Side-chain swaps in a minibinder against a Rap1a immunity protein

The target is a Rap1a immunity protein domain-containing protein from Sphingomonas.

Target sequence: MILSMMLALATPSKAPVVVSSLTTTMLVEQCRGKDNDATANFCTGYILGAFDTLSVSRQICPSPGRASNIEVVAVTRKYLRKNAGKKDVAPSFLVRDALRAAFPCKRR

Starting binder: DFEITEEEFEEFMNFFLAFIVKFPEGYEKVLEKLSLNNLKAQKAYVEGEYELVSQNEKLTEEQRERILKALERILKKTDELIAEKS

Every structure and binding outcome here comes from a computer prediction, not a measurement.

The first candidate is Glu49→Ser in the binder's fourth helix, where the glutamate grazes target Ser21, Leu22 and Phe42. Predicted binding goes down relative to the start, which remains the baseline. The model cannot place the variant reliably, leaving the cause unclear.

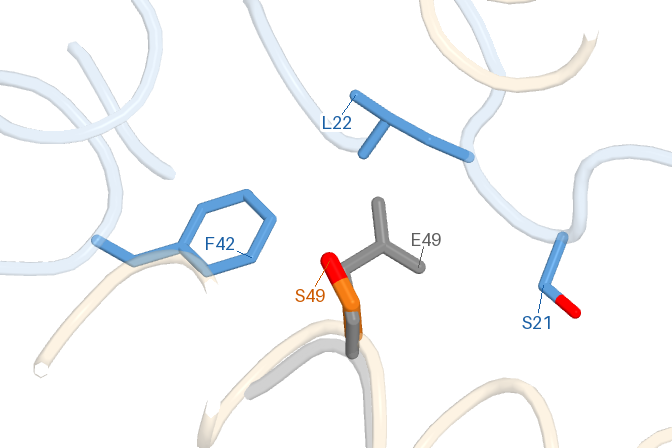
Glu49→Ser overlaid on the earlier pose, with the old side chain gray, the new one orange, and target Ser21, Leu22 and Phe42 blue. Dashes in these pictures mark polar contacts in a single prediction; the text goes by what most predictions agree on, which may be fewer bonds.

Next door, Gly48→Leu replaces a binder glycine that brushes target Phe42. The computed effect is unfavorable for binding. No dependable pose emerges, perhaps because leucine needs more room than this spot offers.

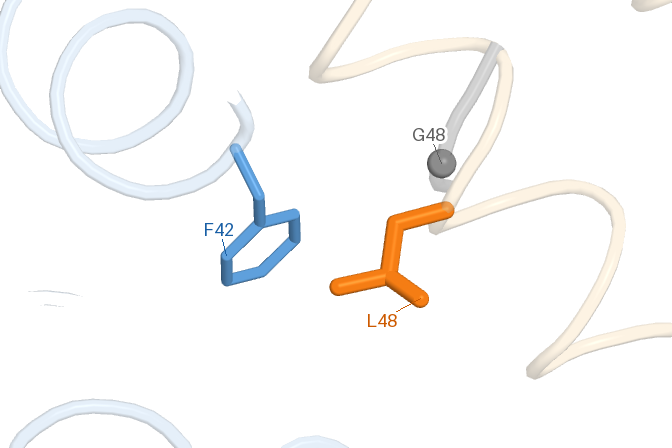
Gly48→Leu beside target Phe42.

Ala18→Leu enlarges a residue in the binder's second helix that rests on target Val18. Carrying it, the binder is predicted to bind about as well as the baseline. The pose shifts and the leucine finds no lasting partner, but new packing by binder Phe16 and Leu17 may compensate. The swap is not kept.

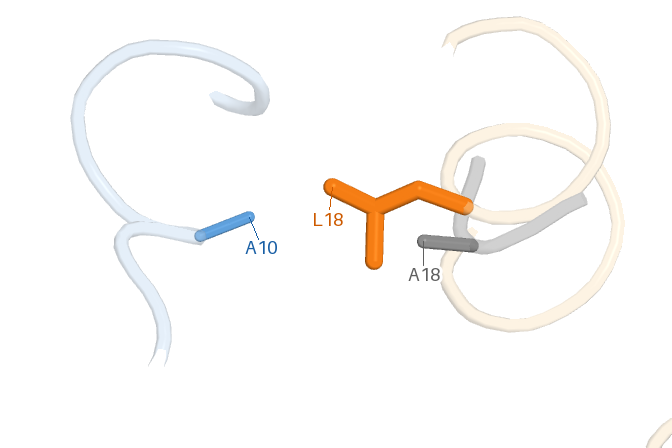
Ala18→Leu with target Ala10, the old binder overlaid on the new pose.

Gly26→Arg changes a third-helix binder residue with no stable target contact. Per the model, it probably boosts affinity greatly, and it becomes the baseline. The arginine has no stable contact either, but binder Phe12 gains packing on target Leu54 and a backbone hydrogen bond to Ser92. Arginine favors helices more than glycine does, so it may help by steadying the fold.

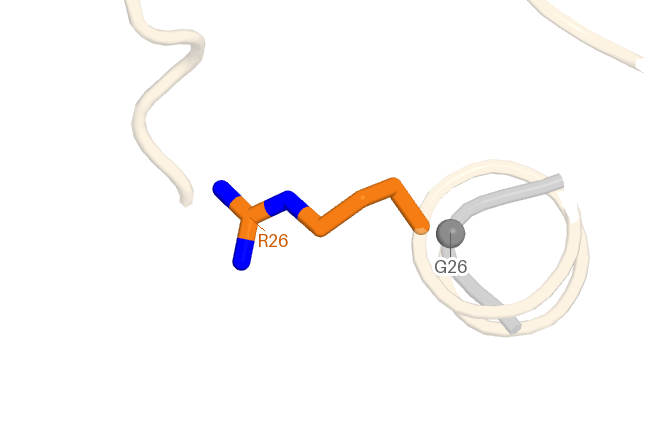
Gly26→Arg, with no target residue near enough to draw.

Phe12→Ile alters that first-helix binder residue, which lies against target Ala50, Thr53 and Leu54 while bonding to Ser92. The swap is expected to impair binding severely. Only the Thr53 contact survives, suggesting that a shorter, branched side chain cannot cover the same patch.

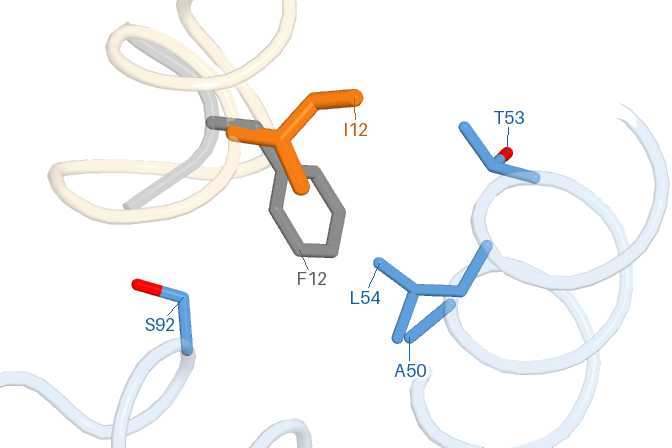
Phe12→Ile among target Ala50, Thr53, Leu54 and Ser92.

In the binder's second helix, Phe19→Thr replaces a ring that leans on target Thr53. The prediction is that this variant may well bind far less tightly than the baseline. The small, polar threonine loses that contact, the pose shifts, and binder Phe2 and Ile4 leave target Val56 and Ser57. The ring may brace this whole region.

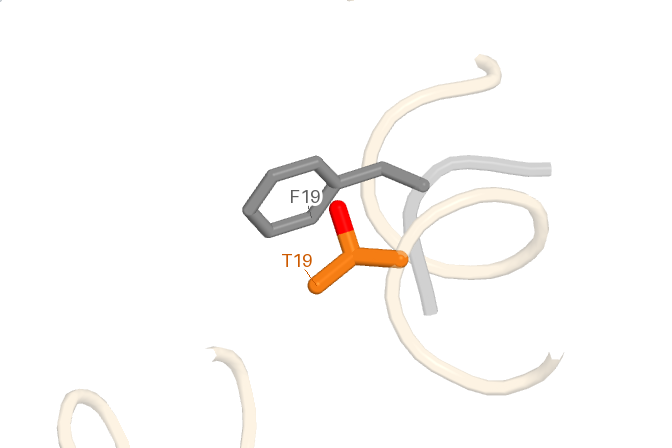
Phe19→Thr, the old binder overlaid on the new pose, with no target residue in drawing range.

Phe9→Leu trims a first-helix binder residue touching target Gln59. Modelled binding goes down. Leucine still meets Gln59, so the contacts alone don't explain the drop, though the ring's broader surface might matter.

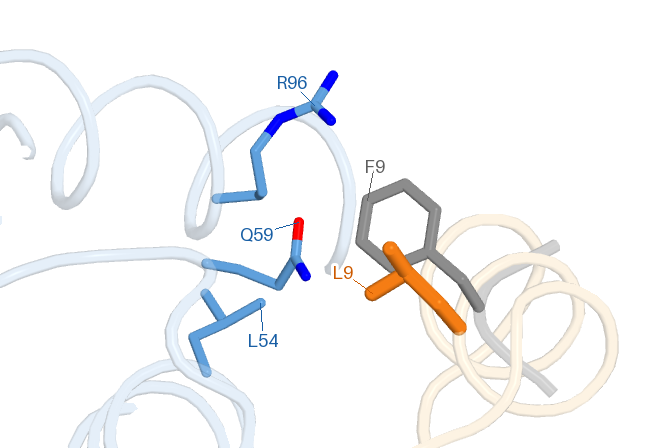
Phe9→Leu near target Leu54, Gln59 and Arg96.

Tyr45→Ile replaces a ring in the binder's fourth helix that lies across target Phe42, Gly45 and Tyr46. The predicted effect is strongly unfavorable, and the model settles on no convincing arrangement. A flat ring plausibly fits over a glycine and between aromatic neighbors in a way isoleucine cannot.

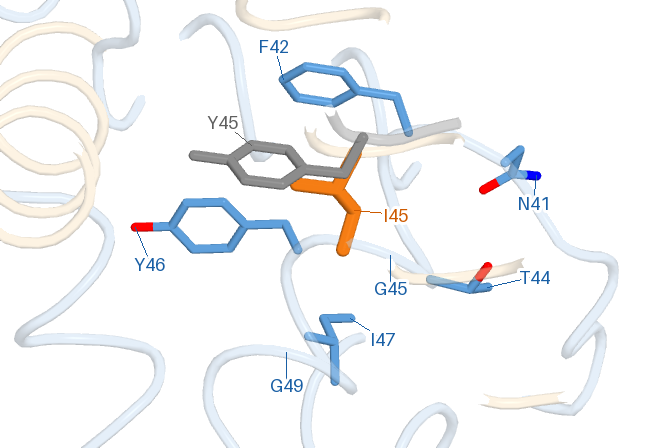
Tyr45→Ile overlaid on the earlier pose, with target residues including Phe42, Gly45 and Tyr46.

Phe2→Leu falls in the binder's opening loop, where the ring contacts target Val56. With it, the binder is expected to bind worse than the baseline. Leucine only skims target Ser57, perhaps for lack of reach, and new packing of binder Asn14 on target Phe93 apparently cannot compensate.

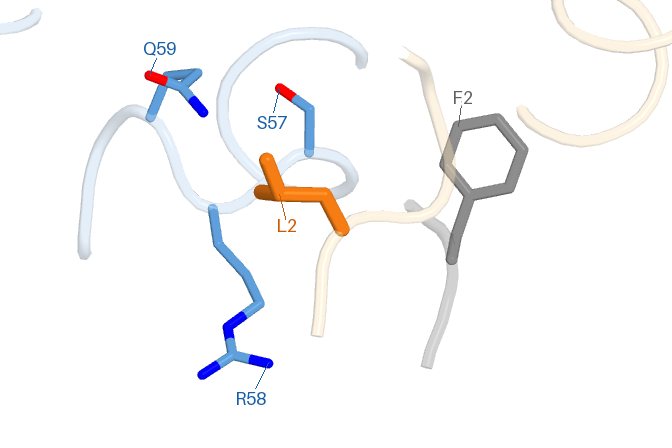
Phe2→Leu with target Ser57, Arg58 and Gln59, the old binder overlaid on the new pose.

Asn56→Arg lengthens a binder loop residue that hydrogen-bonds to target Ser21. According to the model, it probably lowers affinity sharply. Arginine keeps that bond and also reaches the backbone of target Val19, but binder Phe12 loses its hold on target Ala50, Leu54 and Ser92. Accommodating the long side chain may cost more elsewhere than it earns locally.

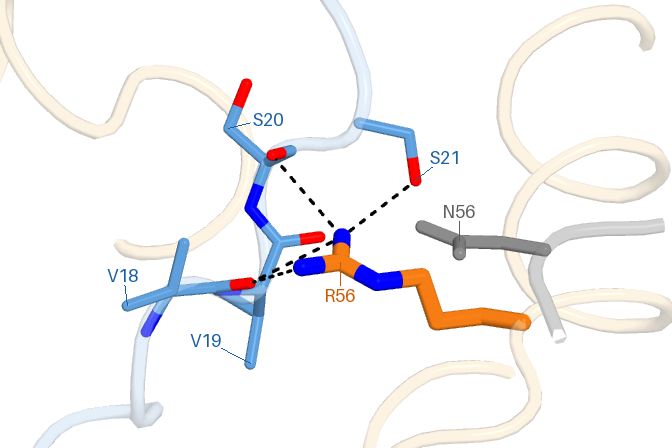
Asn56→Arg alongside target Val18 through Ser21.

Ala41→Ser adds a hydroxyl where the binder's fourth helix meets target Ala40. This is predicted to impair binding badly. Serine retains the contact and hydrogen-bonds to target Thr44, while binder Phe12 loses its backbone bond to target Ser92. The new bond may not repay the cost of stripping water from the hydroxyl.

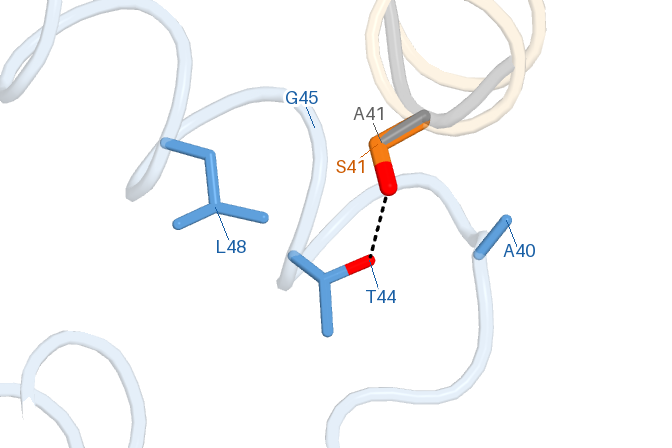
Ala41→Ser with target Ala40, Thr44, Gly45 and Leu48.

Gly48→Leu returns, now on the binder containing Arg26, where the glycine still lightly touches target Phe42. As modelled, the variant may well bind much less tightly than the baseline. Again there is no trustworthy pose, consistent with crowding in both backgrounds.

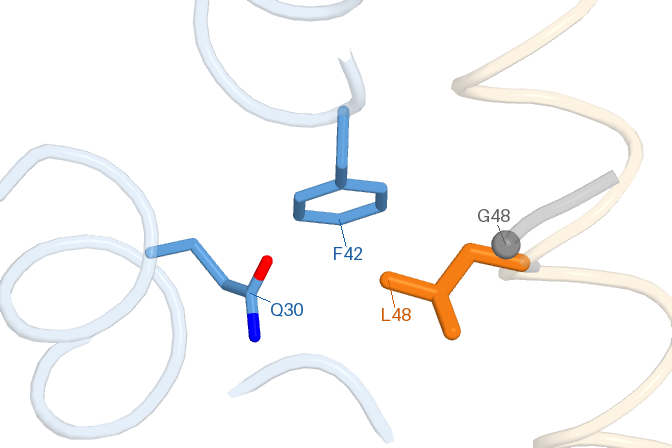
Gly48→Leu with target Gln30 and Phe42.

Val53→Leu extends a fourth-helix binder residue that has no regular target partner. Computed binding falls steeply. Leucine grazes target Val18 and Val19, the pose moves, and binder Phe12 and Met13 lose their backbone bonds to target Ser92. The added bulk may nudge the binder out of alignment.

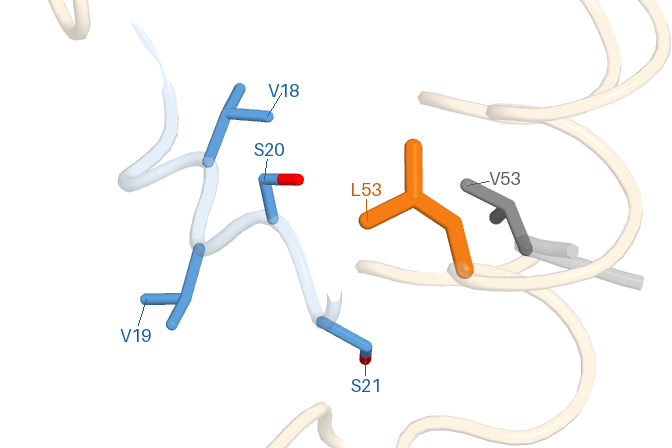
Val53→Leu near target Val18 through Ser21.

Beside it, Leu52→Asp puts a charge where the binder rests against target Phe42. The modelled effect is very unfavorable, with no reliable placement of the binder. A carboxylate is probably a poor substitute for a greasy side chain against that ring.

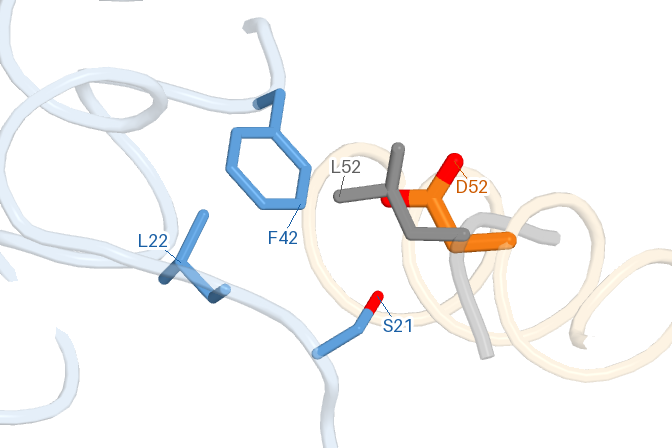
Leu52→Asp with target Ser21, Leu22 and Phe42.

Met13→His changes the loop after the binder's first helix, where methionine touches target Phe93 and Arg96 and makes a backbone bond to Ser92. Carrying histidine, the binder is predicted to bind far better, and the swap joins Arg26 in the baseline. The pose shifts, with histidine nestled against target Val18, Ala90 and Phe93. Binder Phe2 and Ile4 gain backbone bonds to target Ser57 and Gln59, and binder Glu6 forms a salt bridge with target Arg96. Some earlier packing disappears, but the new seating seems to more than repay it.

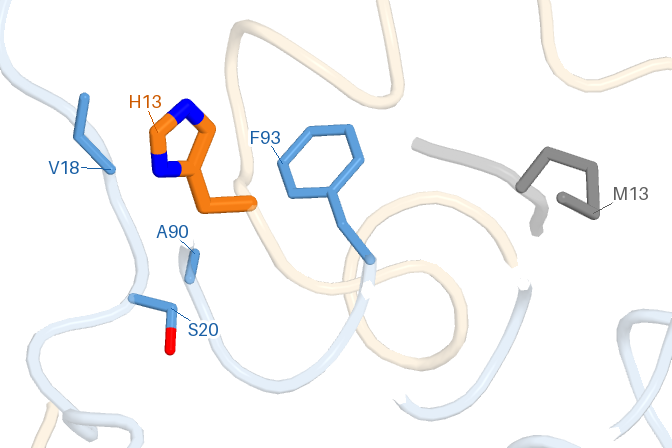
Met13→His with target Val18, Ser20, Ala90 and Phe93, the old binder overlaid on the new pose.

His13→Asp then replaces that binder ring, which contacts target Val18, Ala90 and Phe93. Per the model, affinity probably changes little, so histidine stays. Aspartate keeps Ala90 and Phe93, meets target Val19 and Ser20, and hydrogen-bonds to the Val19 backbone. A compact polar side chain may therefore matter more here than a ring.

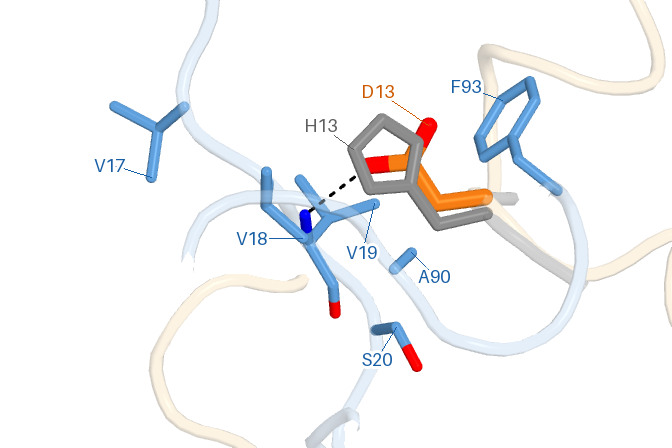
His13→Asp among target Val17 through Ser20, Ala90 and Phe93.

Leu59→Asn puts an amide at a binder loop position that sits against target Val19. The swap is expected to weaken binding greatly. Asparagine still touches Val19 and bonds to its backbone, yet binder Phe2 and Ile4 lose their backbone bonds and binder Phe9 leaves target Arg96. Leucine's nonpolar contact may help keep those other parts aligned.

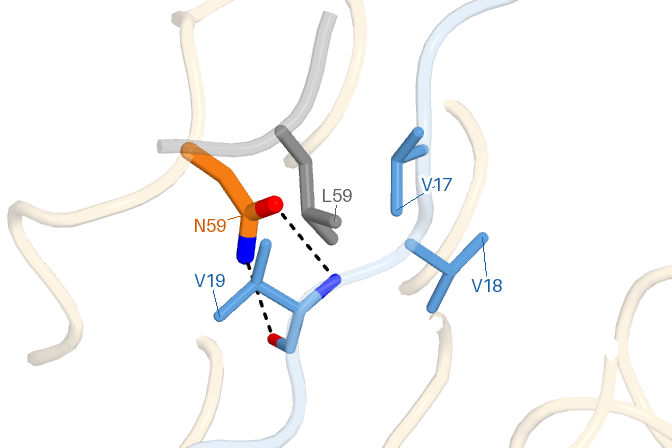
Leu59→Asn beside target Val17, Val18 and Val19.

The best design overall carries Gly26→Arg and Met13→His. It is predicted to bind far better than the start, with a confidently modelled interface.

Final binder: DFEITEEEFEEFHNFFLAFIVKFPERYEKVLEKLSLNNLKAQKAYVEGEYELVSQNEKLTEEQRERILKALERILKKTDELIAEKS

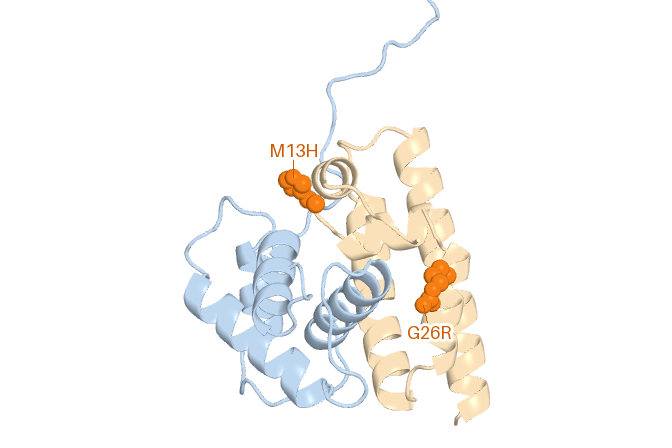
The final complex, with the target pale blue, the binder pale orange and side chains that differ from the start as orange spheres.

The predictions favor aromatic rings at binder positions 2, 9, 12, 19 and 45, where each smaller replacement fares worse, although those swaps predate the final pose. In that pose, binder Phe2, Phe15, Phe16 and Phe19 cover the target helix around Thr53 and Val56, and binder Tyr45 lies over target Phe42, Gly45 and Tyr46. Binder Phe9 and His13 meet target Phe93, while binder Phe12, Asn56 and Leu59 hold the target loop at Val19.

Elsewhere on the binder, the model prefers histidine or aspartate at 13, leucine at 52 and 59, glutamate over serine at 49, and arginine over glycine at 26, where it ends up touching target Val56. It disfavors extra bulk at binder positions 48, 53 and 56, and added polarity at 41, 52 and 59. A new hydrogen bond is not enough by itself: the swaps at 41, 56 and 59 each add such a bond, lose contacts elsewhere, and are predicted to bind far worse.